# Side-chain changes in a nanobody designed against a RelE/StbE toxin

The target is a RelE/StbE-family addiction module toxin from Cruoricaptor ignavus.

Target sequence: MAEIEIFWSEIAINQRKDIVKYWNKRNGNSNYSNRLNRLINKKLNTVKLHPKIGTLIENFDARMLHIENFGLVYQLKTNQVRILAFWDQRQDPEKLLEC

Starting nanobody, numbered sequentially along the chain: QVQLQESGGGLVQAGGSLRLSCAASGYTFSILVMGWYRQAPGKEREFVAAITIFGRPAYADSVKGRFTISRDNAKNTVYLQMNSLKPEDTAVYYCAAVGILENRKRYWGQGTQVTVSS

Co-folded model of the target and the binder:
Amino acid sequence: MAEIEIFWSEIAINQRKDIVKYWNKRNGNSNYSNRLNRLINKKLNTVKLHPKIGTLIENFDARMLHIENFGLVYQLKTNQVRILAFWDQRQDPEKLLEC
Amino acid sequence: QVQLQESGGGLVQAGGSLRLSCAASGYTFSILVMGWYRQAPGKEREFVAAITIFGRPAYADSVKGRFTISRDNAKNTVYLQMNSLKPEDTAVYYCAAVGILENRKRYWGQGTQVTVSS
């Protein structure tokens, strides 16, 4: 029986870590980041059961879904869901371009 | 890797309008945030407008209400509609893009001249 595996790209891992670090520092505790991690895990379990629930990204072989105000981009492979990016959608586009 | 090509620049009288286009090619999956900068002679390049892949825009204060940024993801193209143009808008306009799937690399176009005469 084939199992769908979740694979996080190096870029997506670092994006997730930066978000957790930011909120832990901002709040002085890990309450929000712990809740966010639980929401991520719950959403990924849903993706394992329904891999095509994410919205197709035009001209890009990937799908996107939301976890609160965060976007998650993933690709479907034969027995794998590959997480390509995870970012805060509220971040100012001007600031994103400065990076 | 990513190539950005601007078009739509030219000469226009004050009060007029122009629409700039910027087409992205090379790495379509790498272009998630796009925008426009401009540089007038003797001045530093300055931010004009940006838009996320979901269409959330931002504008410099000097252009709010006159300029509108939009994107067509099917064509990998971003647009800048410039209305009520002023001589102060005269500059070379550069398209910029940052890929969210890459390690924060910013790409630039070659620039297109916009000249607003009084």

All structures and binding outcomes here are computed predictions, not experimental measurements.

## T28H + R106V

In the binder's CDR1, Thr28 grazes target Asn59, while Arg106 in CDR3 hydrogen-bonds to the backbone of target Leu97. Changing both is predicted to weaken binding, so the starting design remains the running best. His28 meets target Phe60, and Val106 lies against target Leu97 and Cys99. Valine's side chain cannot donate a hydrogen bond, which may explain the decline, though the histidine could also contribute.

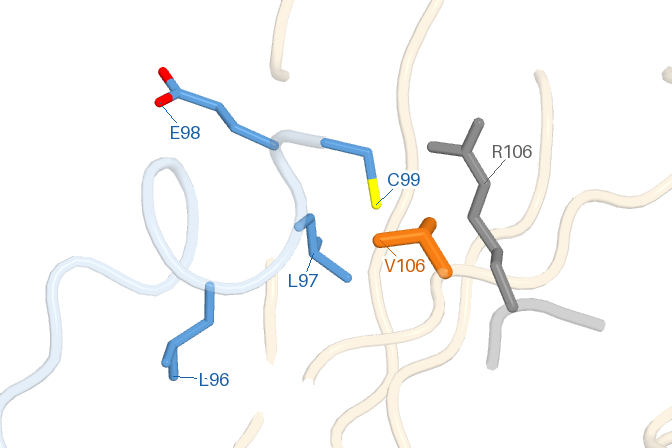
R106V beside target Leu96, Leu97, Glu98 and Cys99, with the old side chain gray, the new one orange and target residues blue. Throughout, dashed lines are the polar contacts of just the one model drawn; only those that persist from model to model count as bonds in the text.

## F54L

Phe54, in the binder's CDR2, rests against target Met64, Trp87 and Gln89. With leucine there, predicted affinity is essentially unchanged, and the mutant is not retained. Leu54 still reaches Met64 and Gln89 but not Trp87, suggesting that the aromatic ring adds little.

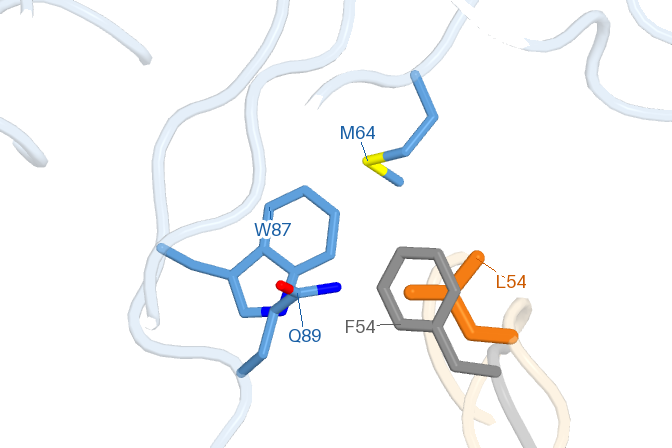
F54L with target Met64, Trp87 and Gln89.

## I31L + F54P

Binder Ile31, in CDR1, has no consistent target partner, whereas Phe54 spans target Met64, Trp87 and Gln89. The mutant is favored by the calculation and becomes the running best. Leu31 reaches target Ile57 and Phe60, while Pro54 keeps only Gln89. The new hydrophobic contact and a stiffer CDR2 are both plausible causes, but their effects cannot be separated.

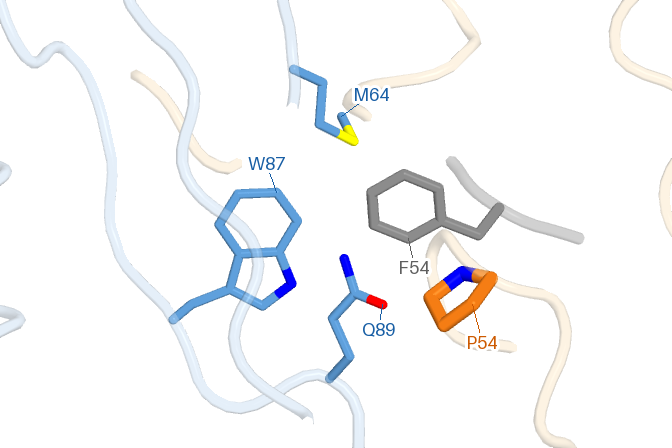
F54P with target Met64, Trp87 and Gln89.

## G35S

Gly35, at the end of the binder's CDR1, lightly brushes target Leu97. Serine is expected to reduce affinity and is not kept. It finds no steady partner, and binder Val33 and Ala50 lose target Leu96 and Leu97, respectively. Binder Arg56 also comes near the like charge of target Arg90. Even a small polar side chain may disturb the fit around these leucines.

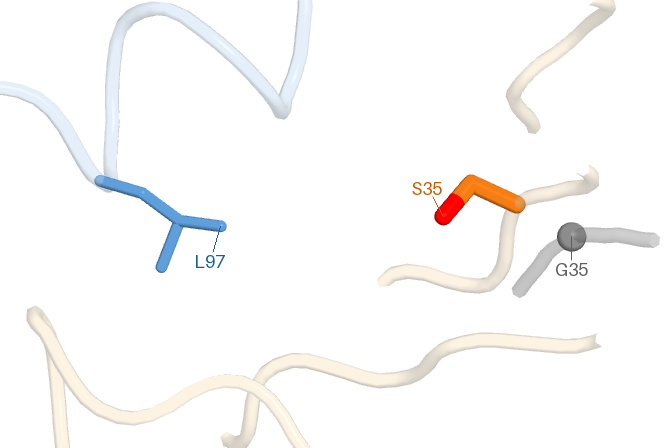
G35S with target Leu97.

## A50W + R104W

The binder's Ala50 (CDR2) touches target Pro93 and Leu97, and its Arg104 (CDR3) touches target Cys99. Predicted affinity falls sharply with two tryptophans, leaving the running best in place. Trp50 only skims target Asp92 and Glu94, while Trp104 lies against target Trp87 and Leu96. Binder Val33 loses both target leucines and Thr52 loses target Pro93, suggesting that the added bulk disrupts a close fit.

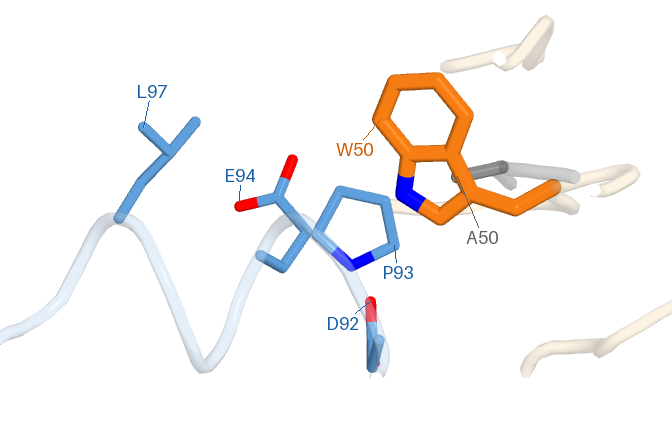
A50W with target Asp92, Pro93, Glu94 and Leu97.

## R56K + N103D

Binder Arg56, in CDR2, lies alongside target Arg90, and binder Asn103, in CDR3, contacts target Ile11. This mutant is expected to be a stronger binder and takes over as the running best. Lys56 hydrogen-bonds to the backbone of Arg90, while Asp103 stays against Ile11. Lysine may suit that backbone better, although the starting design's arginine also made such a bond, and neither change is tested alone.

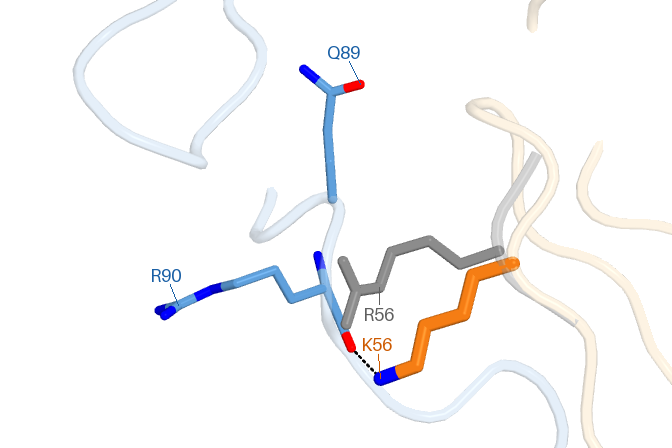
R56K with target Gln89 and Arg90.

## P54L + R104L

Binder Pro54 contacts target Gln89, and binder Arg104 now hydrogen-bonds to the backbone of target Cys99. Leucine at both positions is strongly disfavored by the calculation and is dropped. Leu54 retains Gln89, but Leu104 makes only glancing contact with Cys99. Since leucine was tolerated at position 54 earlier, the loss of arginine's bond and positive charge at the target chain's end is the likelier cause, though removing proline may also matter.

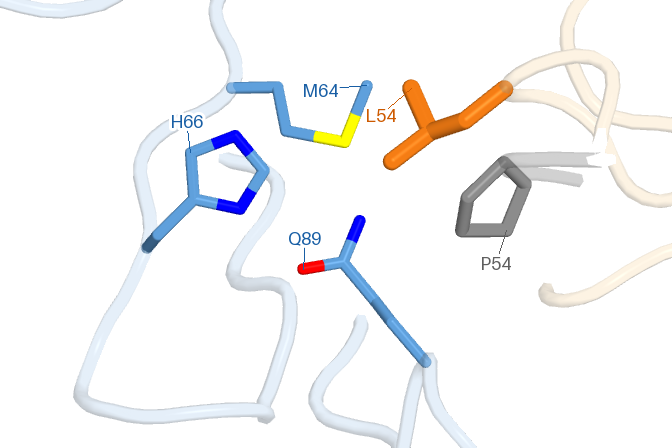
P54L with target Met64, His66 and Gln89.

## V33W

Val33, in the binder's CDR1, nestles against target Pro93, Leu96 and Leu97. Tryptophan is predicted to weaken binding greatly, so valine stays. Trp33 keeps Leu96 and reaches target Trp87, but gives up Pro93 and Leu97, while binder Ile53 loses Trp87. The large ring probably cannot fit the hydrophobic space that valine occupies.

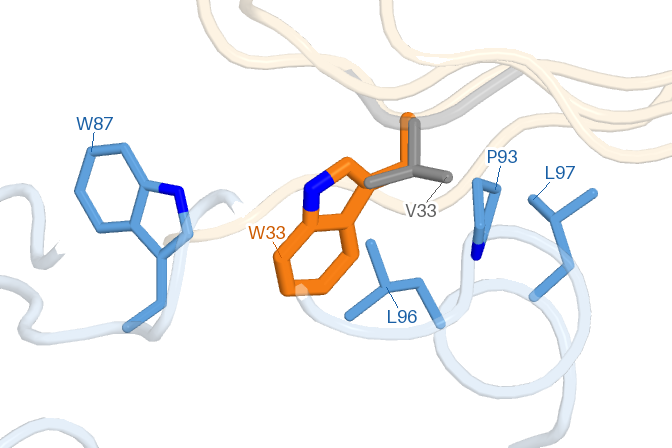
V33W with target Trp87, Pro93, Leu96 and Leu97.

## I51W + P54T

In the binder's CDR2, Ile51 is only marginally in contact with target Pro93, and Pro54 meets target Gln89. Predicted affinity falls steeply, and neither change is retained. Trp51 has no lasting target contact, Thr54 keeps Gln89, and binder Lys56 loses its bond to target Arg90. Position 51 usually faces a nanobody's core, so tryptophan may distort the loop, as might the loss of proline.

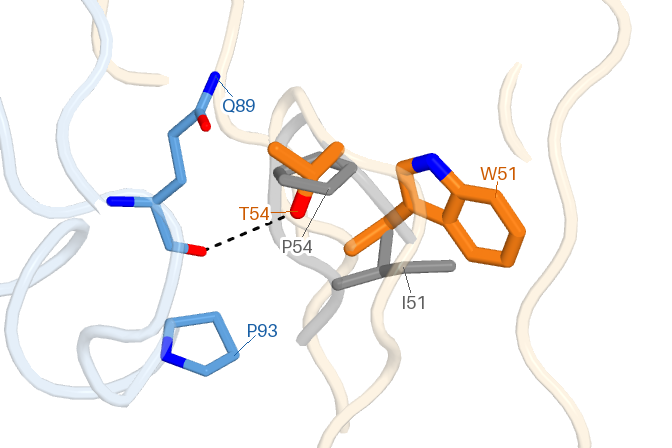
P54T + I51W with target Gln89 and Pro93.

## L101F

The binder's Leu101, in CDR3, sits against target Phe60 and Leu84. The phenylalanine mutant is expected to be a much weaker binder and is set aside. Phe101 keeps both partners and adds target Ala85, yet binder Val33 loses target Pro93 and Asp103 loses target Ile11. The larger ring may fit locally only by displacing other parts of the binder.

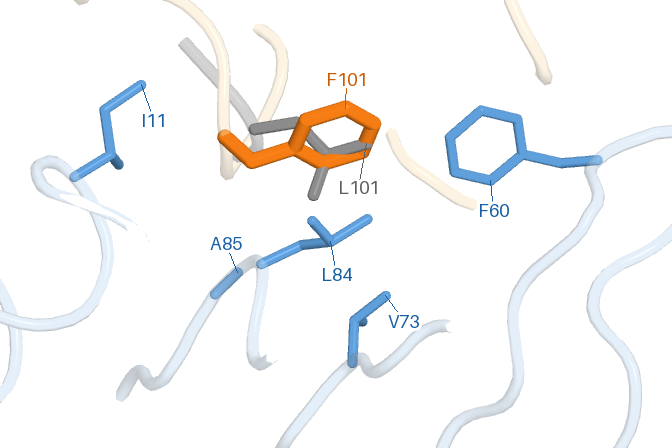
L101F with target Ile11, Phe60, Val73, Leu84 and Ala85.

## T52E + I100L

Binder Thr52, in CDR2, touches target Pro93. Binder Ile100, in CDR3, contacts target Ala85 and Trp87 and hydrogen-bonds through its backbone to target Gln15. The pair is expected to reduce affinity substantially and is not adopted. Glu52 extends across target Gln89, Pro93 and Leu96, while Leu100 keeps Gln15 and Trp87 but loses Ala85. Binder Ile53 and Pro54 lose their partners. A charge beside nonpolar residues could be costly, as could the altered branching at position 100.

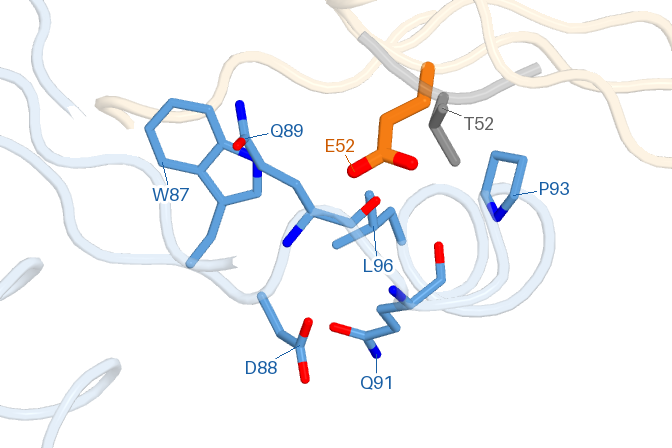
T52E with target Trp87, Asp88, Gln89, Gln91, Pro93 and Leu96.

## V33I + L101Q

Binder Val33 contacts target Pro93, Leu96 and Leu97, while binder Leu101 contacts target Phe60 and Leu84. The calculation heavily disfavors this mutant, and the running best stands. Ile33 loses Pro93, as do binder Ala50 and Thr52. Gln101 leaves Phe60, touches target Ile11 and hydrogen-bonds to the backbone of Leu84. That bond may be poor compensation for lost hydrophobic contact, although the larger residue at position 33 could share responsibility.

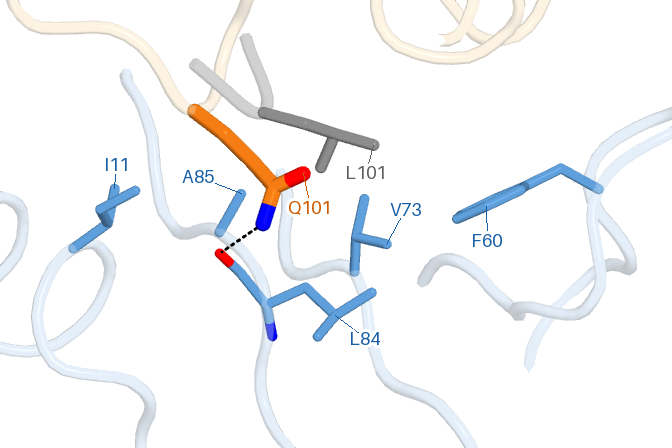
L101Q with target Ile11, Phe60, Val73, Leu84 and Ala85.

## L31F + V98T

The binder's Leu31 lies against target Ile57 and Phe60, and its Val98, in CDR3, against target Leu97. Together these changes are predicted to weaken binding markedly, and both are discarded. Phe31 keeps Ile57 but trades Phe60 for target Met64 and Val73, while Thr98 remains on Leu97. Either the loss of Phe60 or a hydroxyl placed against leucine might account for the result.

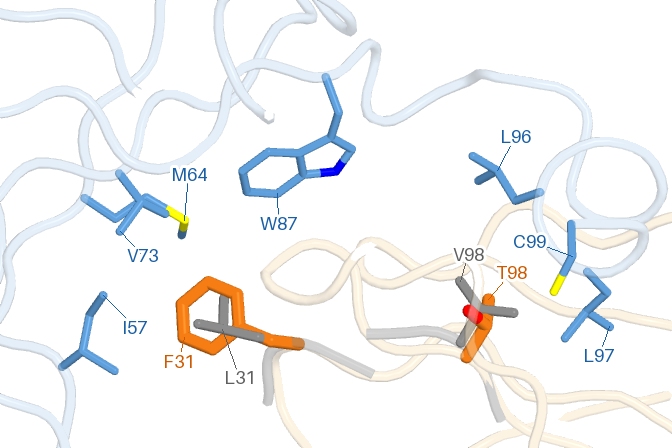
L31F + V98T with target Ile57, Met64, Val73, Trp87, Leu96, Leu97 and Cys99.

## T28P

In the running best, binder Thr28 contacts target Phe60. With proline, predicted affinity rises, and this mutant becomes the running best. Pro28 keeps Phe60 and binder Tyr37 gains target Leu97, although Lys56 loses its bond to target Arg90 and Asp103 loosens from target Ile11. The contacts alone do not explain the gain; proline may hold CDR1 in a suitable shape.

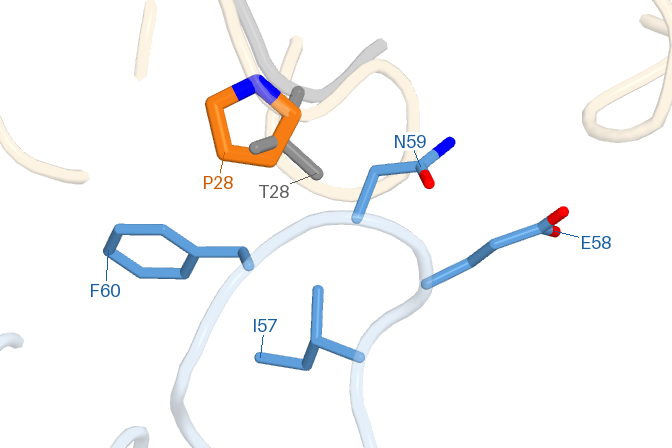
T28P with target Ile57, Glu58, Asn59 and Phe60.

## L31P + R104F

Binder Leu31 touches target Ile57 and Phe60, while binder Arg104 rests on target Cys99 and hydrogen-bonds to its backbone. The mutant is expected to be a far weaker binder and is not carried forward. The nanobody settles in a different position, with Pro31 lacking a stable partner and Phe104 against target Ile11 and Gln15. Losing both original attachments probably allows this movement.

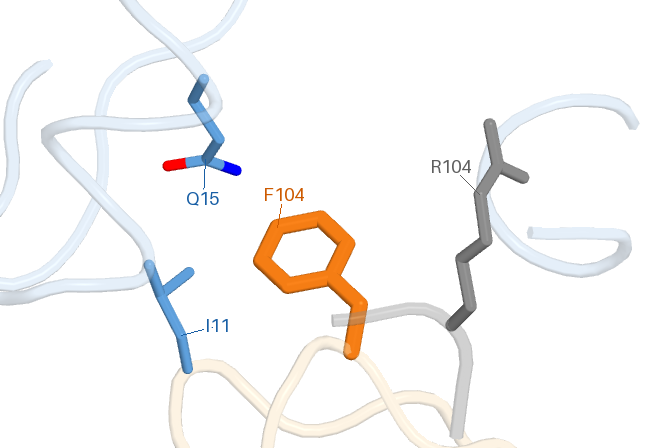
R104F with target Ile11 and Gln15, the old binder superimposed on the new pose.

## V33T + I100W

Binder Val33 sits against target Pro93, Leu96 and Leu97; binder Ile100 touches target Trp87 and makes a backbone hydrogen bond to target Gln15. Predicted affinity falls considerably, so the running best is unchanged. Thr33 loses Pro93, while Trp100 keeps isoleucine's partners and adds Leu96. Polarity at position 33 or crowding at position 100 may outweigh that addition.

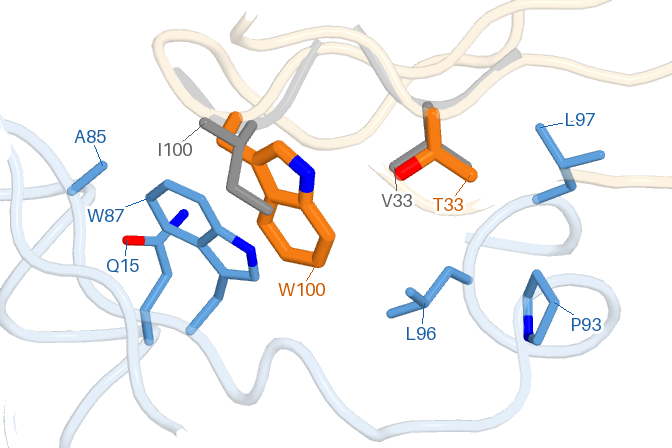
I100W + V33T with target Gln15, Ala85, Trp87, Pro93, Leu96 and Leu97.

## G35Q + D103E

The binder's Gly35 and Asp103 have only faint contact with target Leu97 and Ile11, respectively. This pair is strongly disfavored by the calculation and is not kept. Gln35 hydrogen-bonds to the backbone of target Pro93, and Glu103 meets Ile11 and hydrogen-bonds to target Asn14. However, binder Val33, Tyr37 and Arg106 all lose Leu97. As with serine, a side chain at position 35 seems to disturb this region, though Glu103 may contribute.

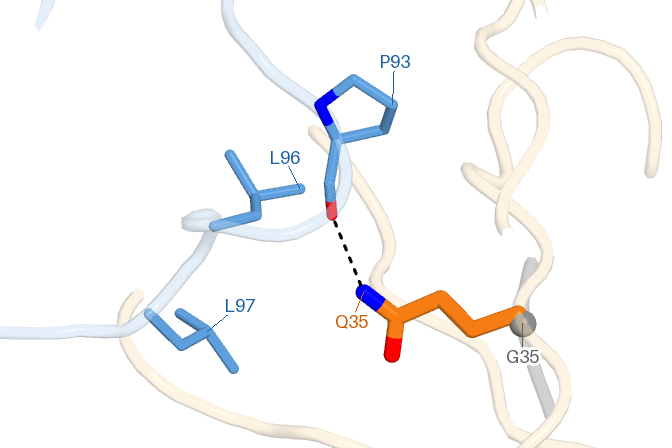
G35Q with target Pro93, Leu96 and Leu97.

## The final design

The best design overall carries T28P + I31L + F54P + R56K + N103D. It is expected to be a much stronger binder than the starting nanobody, and its interface is modelled with confidence.

Final sequence: QVQLQESGGGLVQAGGSLRLSCAASGYPFSLLVMGWYRQAPGKEREFVAAITIPGKPAYADSVKGRFTISRDNAKNTVYLQMNSLKPEDTAVYYCAAVGILEDRKRYWGQGTQVTVSS

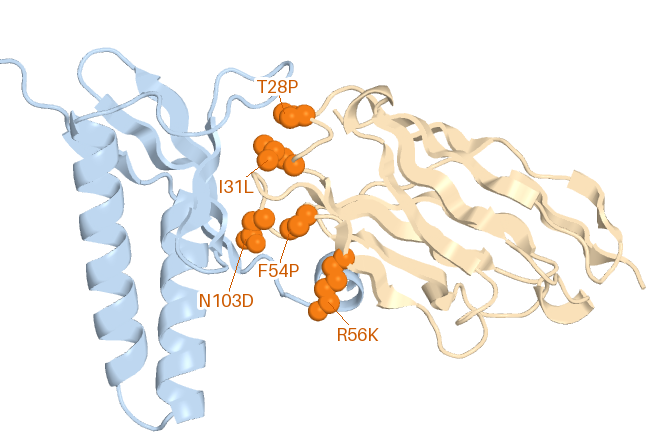
The whole final complex, with the target pale blue, the binder pale orange and side chains that differ from the start shown as orange spheres.

## What this target wants from a binder

The predictions favor compact, largely nonpolar side chains against the target's C-terminal helix, at Pro93, Leu96 and Leu97. Binder Val33 is central, supported by Tyr37, Ala50, Thr52, Ala58 and Val98, with Phe47 beside target Glu94. Glycine is preferred at binder position 35, apparently because it leaves room.

On the neighboring hydrophobic surface, the favored arrangement places binder Pro28 and Leu31 against target Phe60, with Leu31 also reaching Ile57. Binder Leu101 covers target Phe60, Val73 and Leu84, while Ile53 and Ile100 meet target Trp87. Binder position 54 appears to need no aromatic ring, and proline serves there beside target Gln89.

The favored design also keeps hydrogen bonds from binder Ile100's backbone to target Gln15, and from binder Arg104 and Arg106 to the backbones of target Cys99 and Leu97. Every mutant replacing either arginine is disfavored, although each carries a second change. Binder Lys56 and Asp103 are favored as a pair but have no firm final contacts.

Above all, the predictions argue against aromatic bulk at binder positions 33 and 101 and against serine at position 35. Paired changes also suggest avoiding large rings at 31, 50, 51 and 100, and added polarity or charge at 33, 52, 98 and 101. New contacts generally bring no predicted benefit when they come at the expense of the close fit around the target's helix.